The target is a bacterial TIGR02450 family Trp-rich protein, possibly one domain of it: MTKRRQLPSKAFTINAPWTALVPVSGWRHYRISATIPASRSDTKLPMIEMMAVCDRAVRFWLSKQELVADLNWVTGWRD

The starting design is a 76-residue minibinder: SAREFLEEVARLLSKLPDAEGVAFEIKSEVKERIPRGRDEEAREVIRLIEAQLPELSPEDREIFEKLVREIRELLQ

Here is the predicted structure of the unmutated complex.
């Protein structure tokens, strides 16, 4: 099975806004702060860094595949 | 608690790591509180924002002036 969600490519660019429907590390609203293409990543997967908009110390990496598969994450900032 | 909320708002306004993101977060919290009868917290948020406005860049000031107007509309 490939992807279950169709998302525009702009959703995966630097500064793209995302919402965690259930808080992650205490925050719901994030931006993409960094990306590493698969050709340059240690995991051989495209990697994305999420950074909380209200606390720059809260940041973590995940693969693009993990982000797309995790229904807790939606594009844009939502209430 | 109301005190914990208002302290966090003051902290965010002081640090301002992402002006648009902070404004969105504050608006979201206020929108939840007003229907629950916590209007005084929303009014104090306005006071905190207005106190910070002179310290902001012109671009950031516009963001937070808009937020104040939005909160005032919610309080009507």
């Amino acid at each position: 099975m490939t992807k279950r969600r169709q998302l525009p490519s702009k959703a995966f660019t630097i500064n793209a806004p995302w919402t965690a429907l259930v808080p992650v590390s205490g925050w719901r609203h994030y931006r993409i702060s960094a990306t590493i293409p698969a050709s340059r990543s240690d995991t051989k997967l495209p990697m994305i860094e999420m950074m909380a908009v209200c606390d720059r110390a809260v940041r973590f990496w995940l693969s693009k595949q993990e982000l797309v598969a995790d229904l807790n994450w939606v594009t844009g900032w939502r209430d | 608690s109301a005190r914990e909320f208002l302290e966090e708002v003051a902290r965010l306004l002081s640090k301002l790591p992402d002006a648009e993101g902070v404004a969105f977060e504050i608006k979201s919290e206020v929108k939840e509180r007003i229907p629950r009868g916590r209007d005084e917290e929303a009014r104090e948020v306005i006071r905190l924002i207005e106190a910070q406005l002179p310290e902001l860049s012109p671009e950031d000031r516009e963001i937070f002036e808009k937020l104040v107007r939005e909160i005032r509309e919610l309080l009507q």

The site combines two target strand residues, H29 and R31, with loops carrying G26, W27, R28, V53, C54, R56, W77, R78 and D79. The binder meets it with helix 1, helix 2 and the loop between them. Every structure and binding effect described here is computed, not measured.

## Step 1: P17E/E29R

Problem: What happens with P17E/E29R, which edits both the binder's loop and helix 2?

Solution: The pair is predicted to impair binding. Binder E17 forms a salt bridge with target R56, but gives up proline's packing on target C54 and its backbone hydrogen bond to R56. Binder D18 also leaves target V53, while the new R29 only grazes target W27. The starting design remains the current lead.

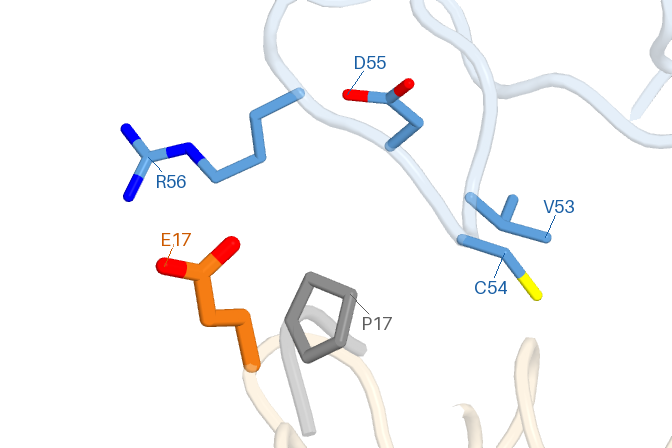
P17E beside target V53, C54, D55 and R56, with the old side chain gray, the new one orange and target residues blue. Only one of the repeated predictions is pictured each time, with dashes for its possible hydrogen bonds; the text counts only contacts that most of the models share.

## Step 2: K27R

Problem: Does K27R, exchanging one positive side chain for another in helix 2, matter?

Solution: It outperforms in silico and becomes the current lead. Lysine has no steady target contact, whereas arginine just reaches target D79. Its broad guanidinium group may suit that carboxylate, though so light a touch is a thin explanation.

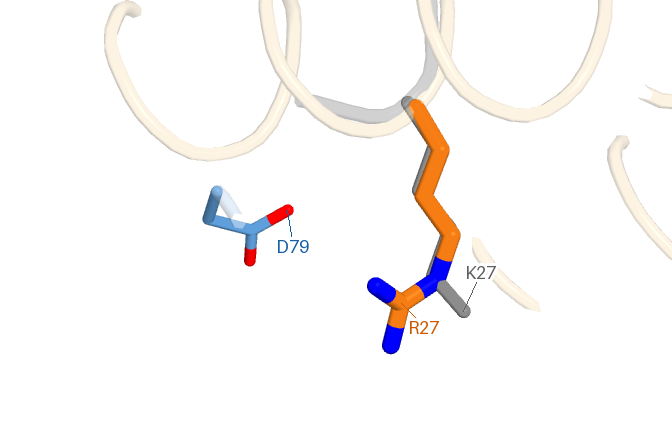
K27R with target D79.

## Step 3: D18S/E25I

Problem: How does the binder respond when D18S/E25I replaces two acidic residues?

Solution: The modelled interface deteriorates sharply, and the binder can no longer be placed reliably. In the current lead, D18 pairs with target R31 and rests on V53, while binder E25 lies against target W27 and C54 and hydrogen-bonds to H29. Either replacement could be responsible.

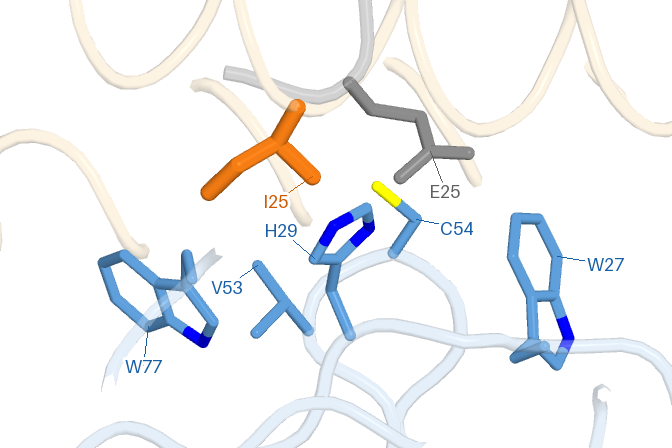
E25I among target W27, H29, V53, C54 and W77.

## Step 4: L12N

Problem: What does L12N, a polar amide for a leucine in helix 1, do?

Solution: It is predicted to impair binding severely. Leucine lies against target C54; asparagine finds no lasting partner. Binder V9 and L16 take up C54, and binder K15 gains a backbone hydrogen bond to target R56. However, binder P17 loses both those interactions and E20 leaves target W77, apparently a poor trade.

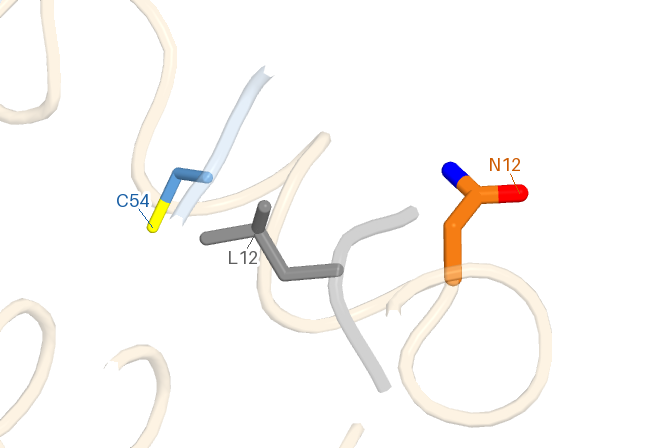
L12N next to target C54.

## Step 5: P17E

Problem: How does the loop edit P17E fare by itself?

Solution: It underperforms heavily in silico. Again a salt bridge to target R56 replaces the backbone hydrogen bond and the C54 packing, and binder D18 loses target V53. Proline's rigid ring may hold the loop in a shape worth more than an added charge pair.

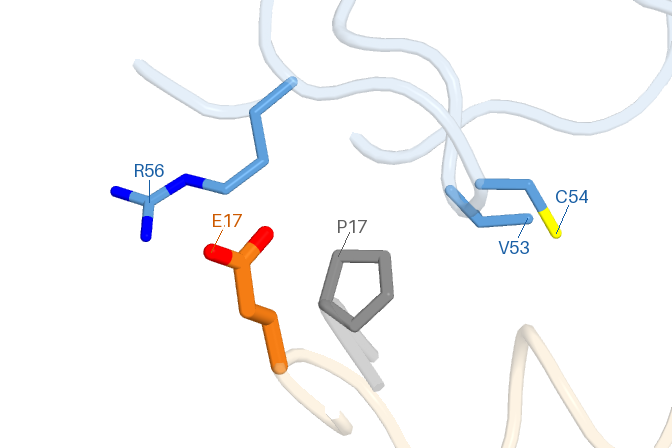
P17E with target V53, C54 and R56.

## Step 6: K31Y

Problem: What follows when K31Y puts an aromatic ring on helix 2?

Solution: The modelled interface deteriorates greatly. Binder K31 forms a salt bridge with target D79, while tyrosine makes no steady contact. This position seems to need a positive charge facing that aspartate.

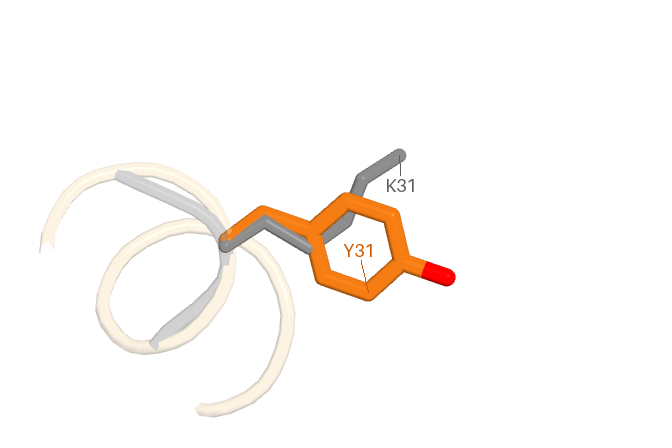
K31Y, with the old binder laid onto the new pose and no target residue near enough to draw.

## Step 7: P17E/F24L

Problem: What comes of P17E/F24L, joining the loop glutamate to a smaller hydrophobic residue in helix 2?

Solution: The pair underperforms by a wide margin in silico, with no dependable pose. In the current lead, F24 nestles against target H29, W77 and R78. Since P17E is already costly alone, this says little about leucine.

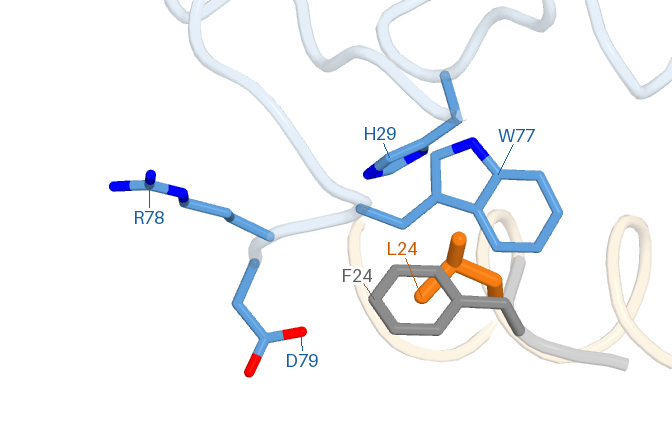
F24L among target H29, W77, R78 and D79.

## Step 8: D18S

Problem: What does D18S do with binder E25 left in place?

Solution: It is predicted to impair binding drastically, and again no reliable placement emerges. Short, neutral serine cannot reproduce aspartate's salt bridge to target R31, which suggests that this pairing anchors the loop. D18S could by itself account for step 3, leaving the effect of E25I unknown.

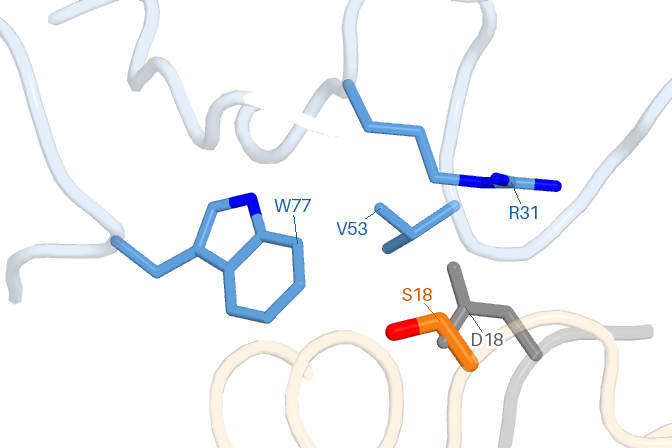
D18S near target R31, V53 and W77.

## Step 9: P17A

Problem: How does the loop take P17A, a small residue with no charge?

Solution: The modelled interface deteriorates markedly. Alanine still touches target R56 but loses the backbone hydrogen bond to it, along with the packing on target C54. Glutamate loses the same interactions, so the missing proline is the likely common cause.

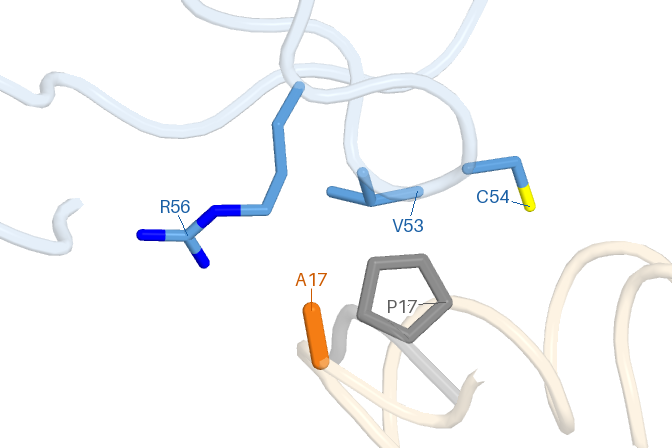
P17A beside target V53, C54 and R56.

## Step 10: S28R

Problem: What is the effect of S28R, another positive charge on helix 2?

Solution: It strongly underperforms in silico. Serine only brushes target D79; arginine presses against it but also approaches the target's own R28, and repulsion plausibly outweighs the added contact. Meanwhile, binder E25 trades packing on target W27 for H29.

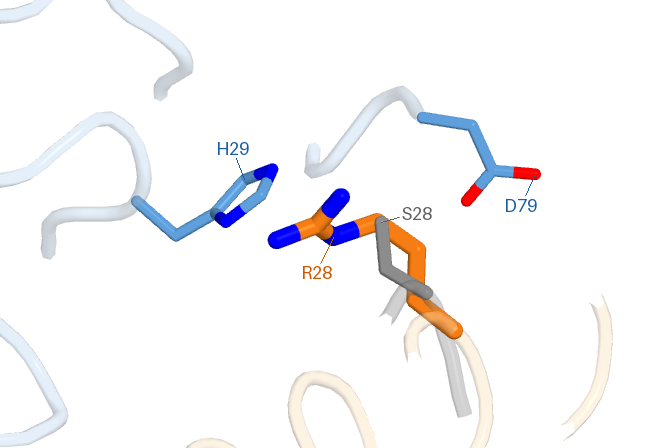
S28R with target H29 and D79.

## Step 11: E20M

Problem: Does helix 2 gain or lose when E20M swaps an acid for a nonpolar chain?

Solution: The edit is predicted to impair binding. Methionine preserves glutamate's packing on target W77 but cannot keep its salt bridge to target R31, which appears to contribute in this pose.

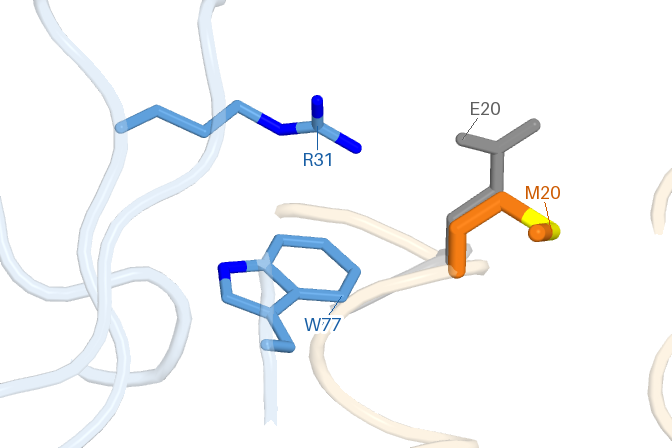
E20M beside target R31 and W77.

## Step 12: L12N/F24L

Problem: What happens when two earlier edits meet in L12N/F24L?

Solution: The modelled interface improves, and this design, retaining K27R, becomes the current lead. The pose shifts. Binder L24 keeps phenylalanine's contacts with target H29, W77 and R78 and adds D79, while binder N12 lets go of target C54.

The binder's N-terminus now engages: S1 rests on target G26, and A2 forms a backbone-to-backbone hydrogen bond with G26 and touches target W27. In exchange, binder P17 loses target C54 and its hydrogen bond to R56, and binder E20 loses its bridge to target R31.

L12N alone fares poorly in the same background, so F24L makes the difference there, perhaps by letting the binder settle differently. F24L is untested alone, so the gain belongs to the pair.

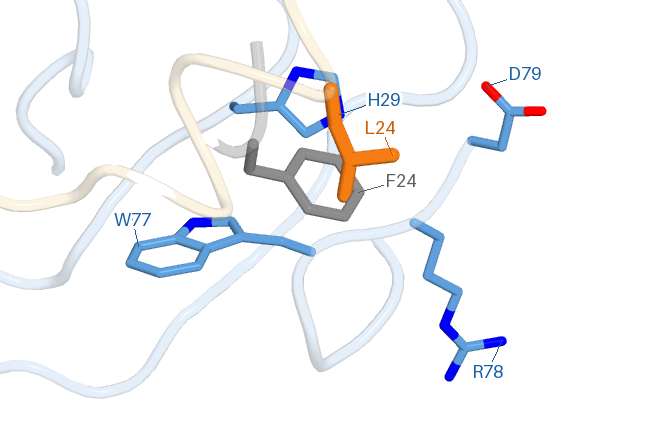
F24L with target H29, W77, R78 and D79.

## Step 13: F5L

Problem: Does F5L, removing a ring from helix 1, make a difference?

Solution: It underperforms in silico. Phenylalanine only skims target W27, yet with leucine that touch disappears, as do the contacts of binder S1 and A2 with target G26 and W27. The ring may help position the N-terminus.

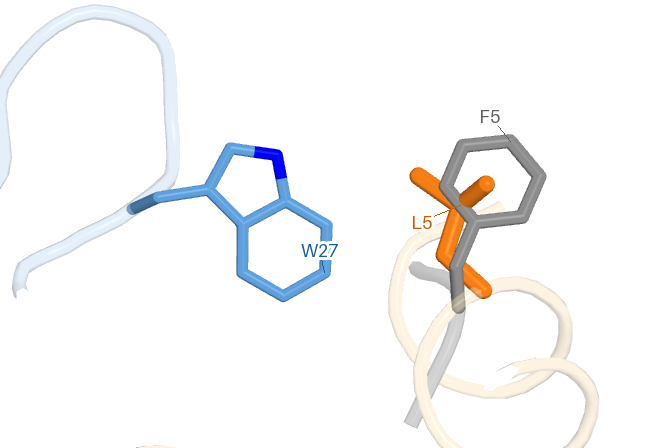
F5L near target W27.

## Step 14: D18P

Problem: What does a second consecutive loop proline, D18P, bring?

Solution: It is predicted to impair binding greatly. Proline keeps aspartate's contact with target W77 but loses V53 and the R31 salt bridge. Binder S1 and R27 also stop packing on target G26 and D79, respectively. As with serine, the missing carboxylate is a likely cause, though backbone restriction may contribute.

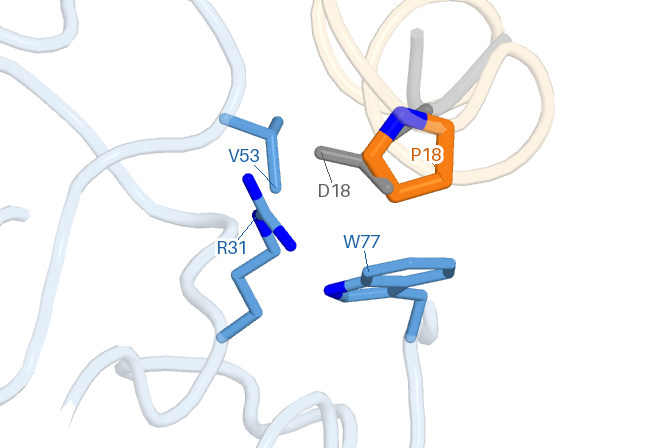
D18P beside target R31, V53 and W77.

## Step 15: R27N

Problem: How does R27N, a shorter and neutral side chain in helix 2, compare?

Solution: The modelled interface deteriorates steeply. Arginine now both lies against target D79 and forms a salt bridge with it; asparagine offers only a hydrogen bond. Together with step 2, this suggests that reach and shape matter alongside charge.

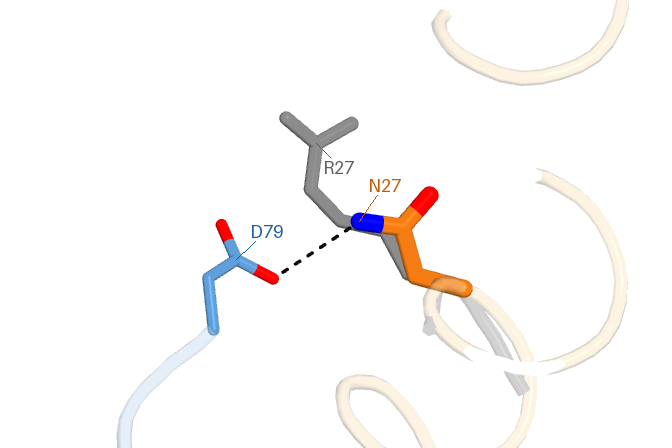
R27N with target D79.

## Step 16: E25Q

Problem: What happens when E25Q keeps a helix 2 side chain's size but removes its charge?

Solution: The design underperforms badly in silico. Glutamine retains the hydrogen bonds to target H29 and the backbone of R28 and H29, and the packing on W27, H29 and C54, but loses packing on R28. Binder F5 settles onto target W27 while S1 and A2 detach. A carboxylate may accept those hydrogen bonds more strongly than an amide does.

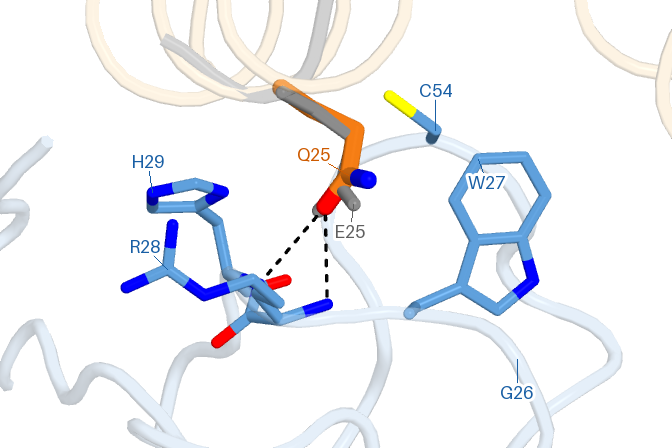
E25Q among target G26, W27, R28, H29 and C54.

## Step 17: E25D/K31R

Problem: What about E25D/K31R, which preserves both charges but changes their geometry?

Solution: The pair is predicted to impair binding severely. The binder's new R31 still bridges to target D79, but its shorter D25 loses both the packing on target R28 and the hydrogen bond to that residue's backbone. Binder S28 also loses a hydrogen bond to target R28, and binder R27 its packing on D79. Reduced reach is a plausible cause, but neither edit is isolated.

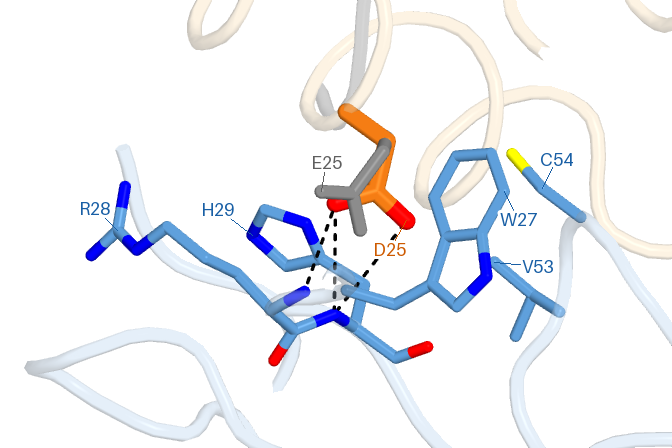
E25D among target W27, R28, H29, V53 and C54.

## The final design

The best design comes from step 12, carries L12N/F24L/K27R and far outperforms the start in silico, with a confidently predicted interface: SAREFLEEVARNLSKLPDAEGVALEIRSEVKERIPRGRDEEAREVIRLIEAQLPELSPEDREIFEKLVREIRELLQ

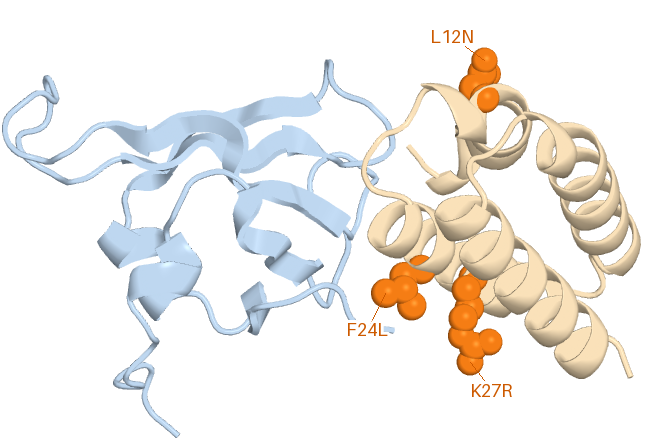
The final complex, with the target pale blue, the binder pale orange and side chains that differ from the start as orange spheres.

What does this target want? The predictions favor two acidic anchors on the binder: D18 against target R31, and E25 reaching the backbone of target R28 and H29. They also favor long positive side chains, binder R27 and K31, around target D79.

Nonpolar packing completes the modelled interface. Binder V9, L16 and V22 gather around target C54, and binder L24, favored in combination with N12, covers target H29, W77, R78 and D79. Binder F5 appears to support the N-terminus against target G26 and W27.

The predictions argue against neutralizing the charged anchors, placing arginine at binder position 28 near target R28, and, at least in the earlier pose, replacing binder P17 or removing the charge of E20.